Designing a nanobody against ribosomal protein bL17

A histidine on a loop, next to an arginine and a proline, marks one edge of this site on bL17, a protein of the large ribosomal subunit from Actinomycetota. The rest is mostly strands that mix greasy and charged side chains.

The target sequence: MTTCSPSPTSARSPSTRSSSVSTSGACRCAPRRSEVQGTPTKGRRLGGDAAHQKAMLGNLVASLVAAEALVTTESKAKAMRPVVEKVITKARKGGVHNQRQVVALIRDKDMANKLFEEIAPRYSDRPGGYTRILKLGPRHGDNAPMARIELV

The starting nanobody: QVQLVETGGGLVQAGGSLRLSCAASGNTSGIFYMGWYRQAPGKQRELVAAINSGGGTNYADSVQGRFTISRDNAKNAVYLQMNSLTPEDTAVYFCNAIADSPSDPDRAEEYWGQGTQVTVSS

Folding the sequences together gives this model.
Amino acid sequence: MTTCSPSPTSARSPSTRSSSVSTSGACRCAPRRSEVQGTPTKGRRLGGDAAHQKAMLGNLVASLVAAEALVTTESKAKAMRPVVEKVITKARKGGVHNQRQVVALIRDKDMANKLFEEIAPRYSDRPGGYTRILKLGPRHGDNAPMARIELV
Amino acid sequence: QVQLVETGGGLVQAGGSLRLSCAASGNTSGIFYMGWYRQAPGKQRELVAAINSGGGTNYADSVQGRFTISRDNAKNAVYLQMNSLTPEDTAVYFCNAIADSPSDPDRAEEYWGQGTQVTVSS
């Protein structure tokens, strides 16, 4: 019996109750975008850089979940490892809360489902260390050091 | 876009030698890494030896000193000379190549051959 109903819209839509997110530019948004002038404030710019890096890492993690191995730069492979560990740990714990958090992290519902239903059960007796990194040396273009990251 | 063809597998007695060959065809100009993996029954696929475009090599500890990887850039080929073979070297050997991805600078493209069986009898 499918006990897990995928449709408890118990989580509020982030935009239905309050501000219809749409005052700045490309989409709906209640909070005003801070202007950058003079001495830039560190918080907002650092937050923007962190959000961009987080989205890029999430996309890489989704790709890793899909193919179970991928080749990227060494720096990105090392950066994505803690995110992979986190999402596999959440998938091992299970439940709607953890699944929603994984979807938010990797931004891919299908790969989150694969993670919860196919991948995490492989690690039921393993509390961590879900990845292996193999250094491959520089690629041609910019000589960036490359690595293969794979699920063990 | 890249096709890999392995040759040179077969049956050999312990202590013997084999030479595996892997030829790459298709759009090979972006390949910066080629190598060999092997998989024995019931085991995970493991790296055996690899060579990058600068000539740097990497060997598994279990084959160091017995196996030698080399390449022929004119033929887009890599070779694995396997000496002093033991039954523990019995596996399917897969050629692997990794190439630049022109469409995604965060990634590289990975290609695999179909594998060639190596069997070392005692």

Residues are numbered sequentially along each chain, without an antibody numbering scheme. Every structure and binding outcome here comes from prediction, and none has been measured. Each round edits the parent sequence, meaning the best design so far, and is compared with it.

How does G30V/A108P rate as a change to binding? The binder's Gly30, in CDR1, grazes the target's His140, while Ala108, in CDR3, rests against target Val71 and shares a backbone hydrogen bond with it. The prediction is very harmful. No reliable pose emerges, and the parent sequence stays. Proline lacks an amide hydrogen and could disrupt the backbone pairing, though the two edits are not tested apart.

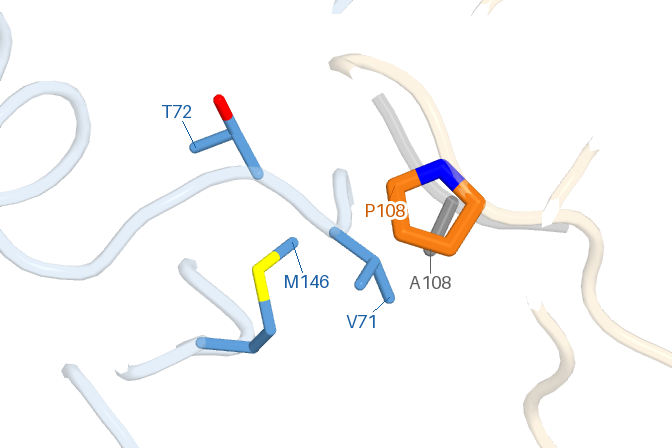
A108P beside Val71, Thr72 and Met146, with the old side chain gray, the new one orange and target residues blue. In every panel, a dashed line is a polar contact in that particular model; a bond that most other predictions lack is treated as absent in the text.

Would F32L help or hurt, given that Phe32 in CDR1 lies against the target's Arg139, His140 and Met146? It is predicted to hurt, and is dropped. Leucine only brushes target Leu136, Pro138 and Arg139, and the nanobody shifts. Its Tyr37 finds hydrogen bonds to target Arg148 and Glu150, but backbone bonds to His140, Thr72 and Val71 disappear. The broad ring probably seats the binder in a way leucine cannot.

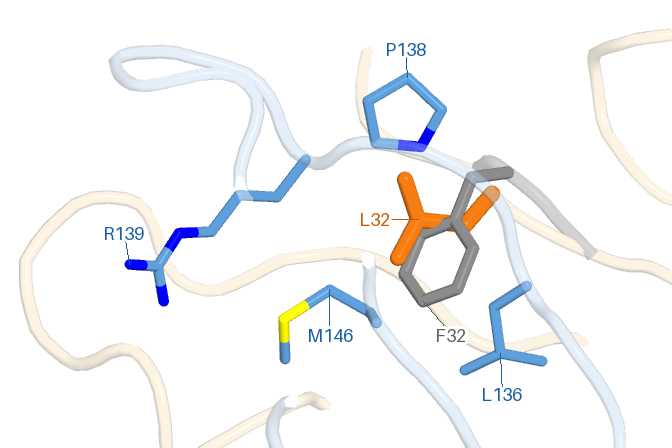
F32L near target Leu136, Pro138, Arg139 and Met146, with the old binder laid onto the new pose.

Glu110 in CDR3 leans on the target's Arg148 and forms a salt bridge with it, so does E110L make a stronger binder, a weaker one or no change? A much weaker one is predicted, with no dependable pose, and the edit is discarded. Leucine cannot pair with the arginine's positive charge, which suggests that the salt bridge is an anchor.

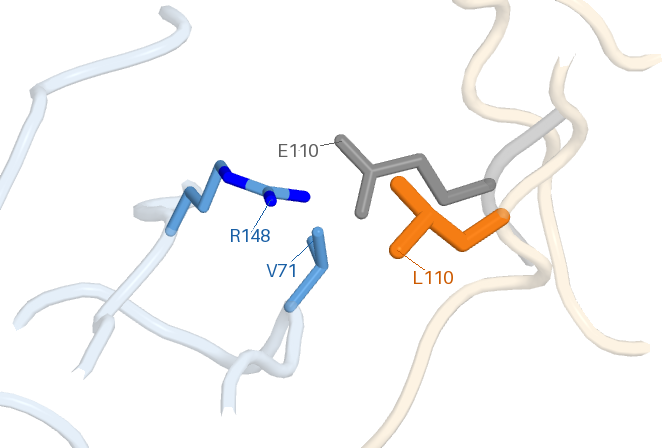
E110L with target Val71 and Arg148.

Could R107S, replacing a CDR3 arginine that rests on the target's Leu70, weaken the interaction? Yes, the model expects it to, so arginine stays. Serine makes only glancing contacts with target Val71, Thr72, Arg139 and Met146. The binder's Ala108 loses its backbone bond to Val71, and Phe32 and Glu110 each lose some packing. Arginine's long hydrocarbon stem likely covers the leucine and steadies the loop.

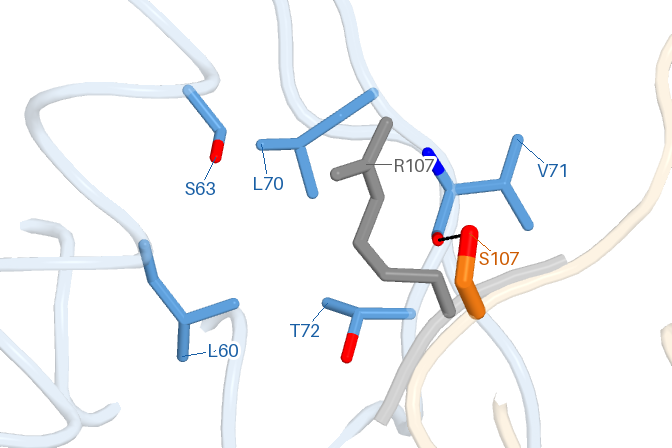
R107S with target Leu60, Ser63, Leu70, Val71 and Thr72.

Is F32Y/R107S the better binder, when it changes both the ring against target Arg139, His140 and Met146 and the arginine against Leu70? No, it is predicted far worse and set aside. The model cannot place it with confidence. Because R107S alone costs less, the tyrosine seems to add harm, perhaps by crowding a polar hydroxyl into a snug spot.

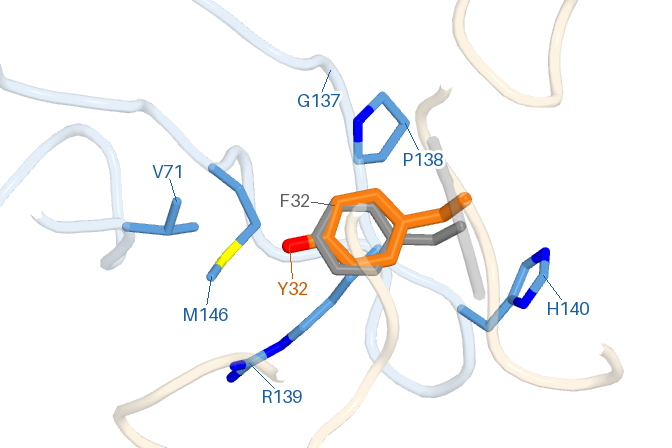
F32Y with target Val71, Gly137, Pro138, Arg139, His140 and Met146.

How does S29P rate, at a CDR1 serine that just skims the target's His140? It is harmful by prediction, and is not kept. Proline makes no lasting contact with the target. So small a loss of contact explains little, though a stiffer backbone might suit CDR1 poorly.

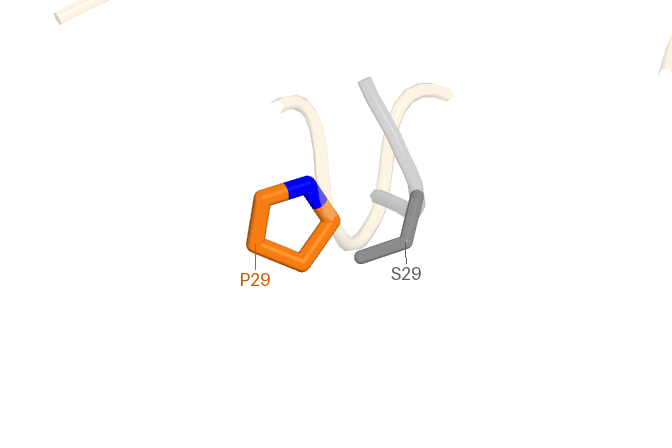
S29P, with no target residue close enough to be drawn.

Would S53R help or hurt, where Ser53 in CDR2 hardly reaches the target's Pro138 and His140? It is predicted to help, and this becomes the parent sequence. Arginine lies along target Arg139 and His140 and hydrogen-bonds to Asn143 and the Arg139 backbone. The binder's Asp100 also gains packing on Arg139 and a bond to the backbone of Gly141, while Phe32 leaves His140. A long hydrogen-bond donor apparently bridges a gap that serine leaves open, even beside another arginine.

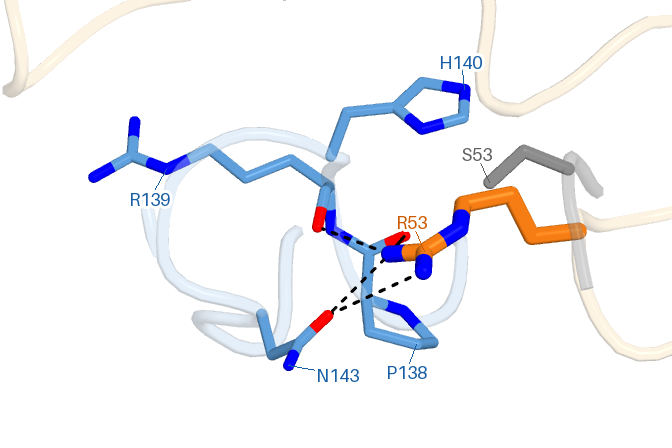
S53R with target Pro138, Arg139, His140 and Asn143.

Does G30F/Y33F give stronger, weaker or unchanged binding, starting from a CDR1 glycine that grazes target His140 and a tyrosine that sits on target Leu136? Stronger binding is predicted, and both edits join the parent sequence. Phe30 now presses against His140, and Phe33 keeps the Leu136 contact. The added ring may cover the histidine, and losing a hydroxyl may suit the leucine, but this round cannot divide the credit.

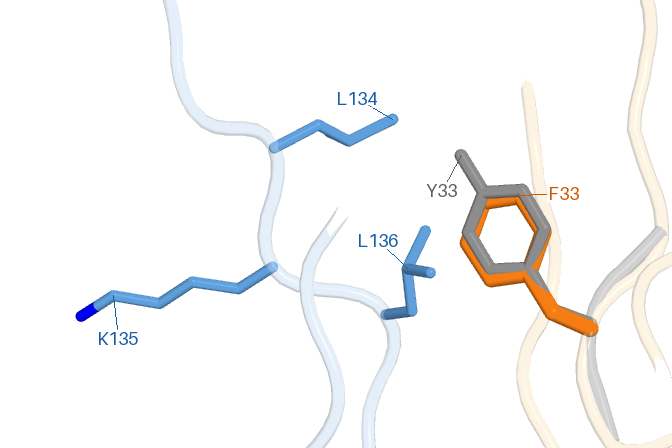
Y33F with target Leu134, Lys135 and Leu136.

Could E110Y weaken the interaction by replacing the glutamate that packs and pairs with the target's Arg148? Yes, severely, according to the prediction, and it is rejected. No trustworthy pose is found. An aromatic ring can stack on arginine, yet tyrosine fares like leucine here, pointing again to a need for negative charge.

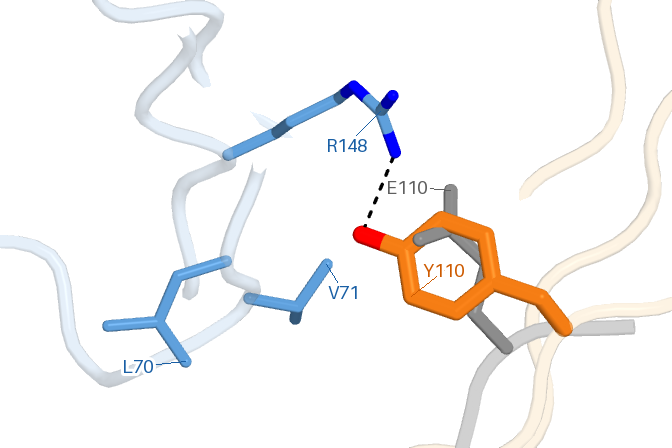
E110Y with target Leu70, Val71 and Arg148.

Is D106Y/E110D the better binder? In CDR3, Asp106 packs and forms a salt bridge with target Lys76 and bonds through its backbone to Thr72, while Glu110 pairs with Arg148. No, it is predicted comparable, so the parent sequence stands. Tyr106 gives up the salt bridge but lies against target Met56 and Lys76 and keeps the Thr72 bond. Asp110 still pairs with Arg148, which also gains hydrogen bonds from the binder's Tyr37 and Asn96. Keeping that charge pair probably matters, though gains and losses from the two edits could be cancelling.

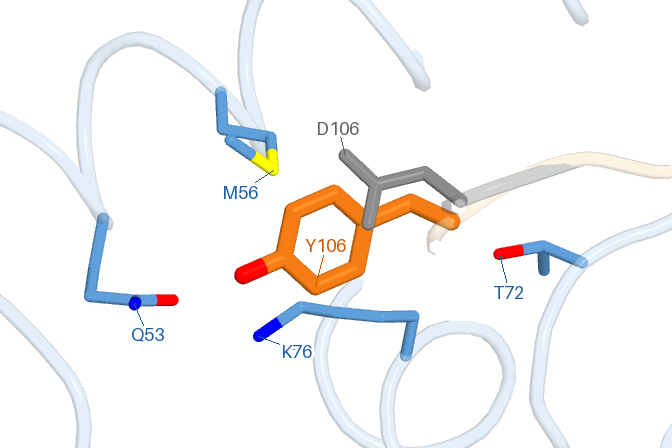
D106Y with target Gln53, Met56, Thr72 and Lys76.

How does F30I/F32M rate, with Phe30 on the target's His140 and Phe32 now nestled among its Leu136, Pro138, Arg139 and Met146? It is computed to be harmful, and both rings stay. Ile30 makes no consistent contact, and Met32 holds only Arg139. The pose moves, bringing the binder's Phe33 against target Gly137, Pro138 and Arg139, while Ile31 and Arg53 lose hydrogen bonds to that stretch and the loop after it. The shift echoes F32L, hinting that position 32 needs its ring, although either edit could contribute.

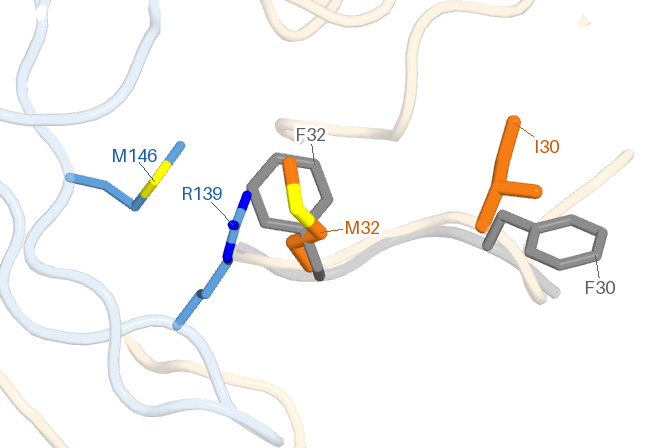
F32M and F30I near target Arg139 and Met146, with the old binder laid onto the new pose.

Would F30L/F32Y help or hurt, changing the same ring on target His140 and the same ring among Leu136, Pro138, Arg139 and Met146? It is predicted to hurt badly, and is dropped. Leu30 makes a backbone bond to His140 in place of packing, and Tyr32 keeps its neighbors except Leu136. The binder's Arg107 gains a bond to the target's Val71 backbone, but Asp100 loses its hold on Arg139 and Gly141. Both variants carrying Tyr32 fare very poorly, which casts suspicion on the hydroxyl, though tyrosine is never tried alone.

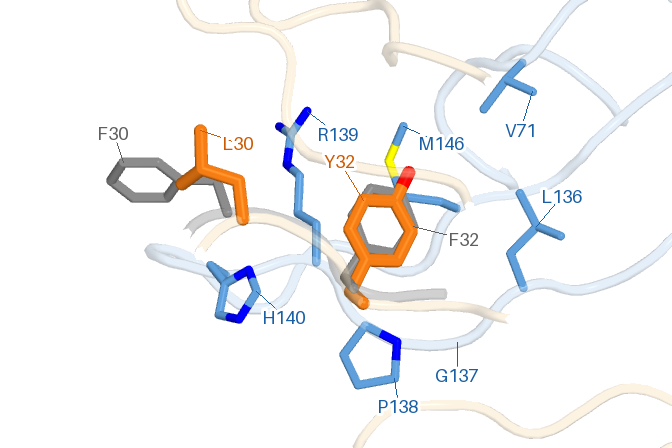
F32Y and F30L with target Val71, Leu136, Gly137, Pro138, Arg139, His140 and Met146.

Is F33Y/E109D stronger, weaker or unchanged, given that Phe33 rests on target Leu136 and Glu109 in CDR3 has no stable target contact? The prediction is essentially no change, and the parent sequence remains. Tyr33 still rests on Leu136, and Asp109 stays clear of the target. Either both edits are quiet or they offset each other.

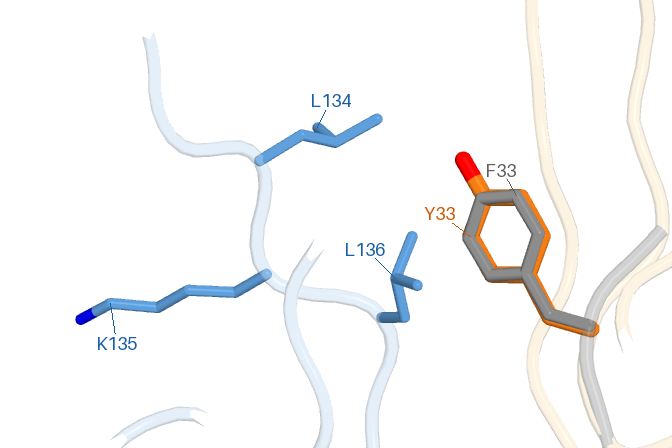
F33Y with target Leu134, Lys135 and Leu136.

Could E109D alone, at that glutamate with no stable target contact, weaken the interaction? That looks unlikely, since it is predicted to strengthen it, and it enters the parent sequence. Aspartate has no lasting contact either, so the contacts do not explain the gain. The same edit brings no gain alongside Tyr33, which implies that phenylalanine is the better partner for the target's greasy Leu136.

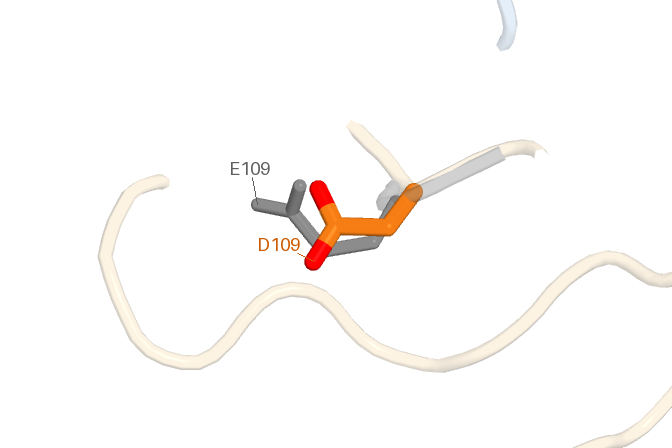
E109D, with no target residue close enough to be drawn.

Is D100S the better binder, where Asp100 in CDR3 lies against target Arg139 and His140 and hydrogen-bonds to the backbone of His140 and Gly141? No, it is predicted worse, and aspartate stays. Serine only brushes Arg139 and His140, and new packing by the binder's Asn52 on Gly137 and Glu110 on Val71 does not compensate. The carboxylate likely supplies the reach and acceptor atoms that the loop's backbone needs.

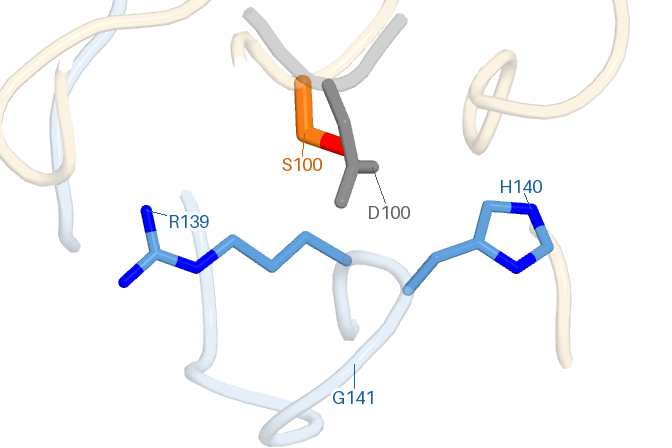
D100S with target Arg139, His140 and Gly141.

How does D100Y rate, replacing that same aspartate on target Arg139, His140 and Gly141? It is very harmful by prediction, and is not kept. Tyrosine touches Arg139 but makes neither backbone bond. The binder's Ile31 loses its bond to His140 and Phe32 comes off Pro138, although Gln44 gains a bond to the backbone of target Leu151. The ring probably adds crowding to the loss of the carboxylate.

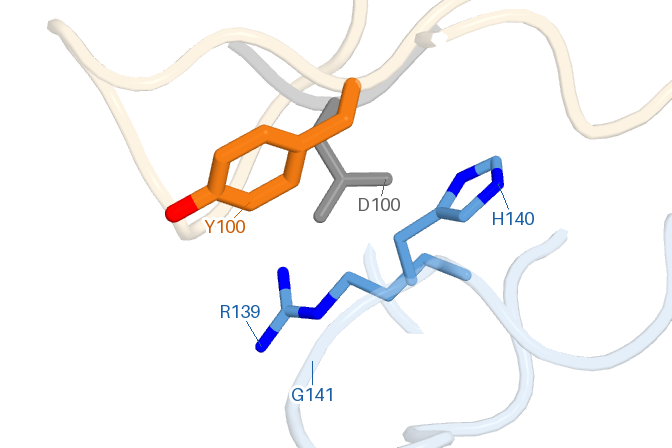
D100Y with target Arg139, His140 and Gly141.

The best design overall carries G30F/Y33F/S53R/E109D. It is predicted to bind far better than the starting nanobody, with a confidently modelled interface.

Its sequence: QVQLVETGGGLVQAGGSLRLSCAASGNTSFIFFMGWYRQAPGKQRELVAAINRGGGTNYADSVQGRFTISRDNAKNAVYLQMNSLTPEDTAVYFCNAIADSPSDPDRADEYWGQGTQVTVSS

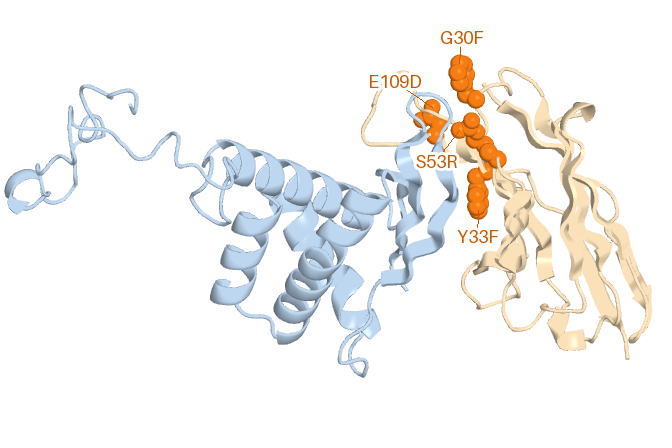
The whole final complex, with the target pale blue, the binder pale orange and side chains that differ from the start as orange spheres.

So what does this target want from a binder? Around the target's stretch from Pro138 to Asn143, the predictions favor a long donor, arginine, at binder position 53 and a compact acceptor, aspartate, at 100. They favor phenylalanine at 32 against target Leu136, Pro138, Arg139 and Met146, and at 33 over Leu134 and Leu136. Phe30 on His140 belongs to the best design, but its own share is untested.

Along CDR3, they favor Arg107 over target Leu70, the backbone bond from Ala108 to Val71, and an acid at 110 facing Arg148. The salt bridge from position 106 to target Lys76 looks more negotiable, and aspartate is preferred at 109 for reasons the contacts leave open. The predictions disfavor uncharged replacements at 110, serine at 107, serine or tyrosine at 100, leucine at 32 and proline at 29. On the evidence of paired edits only, they also caution against tyrosine or methionine at 32 and proline at 108.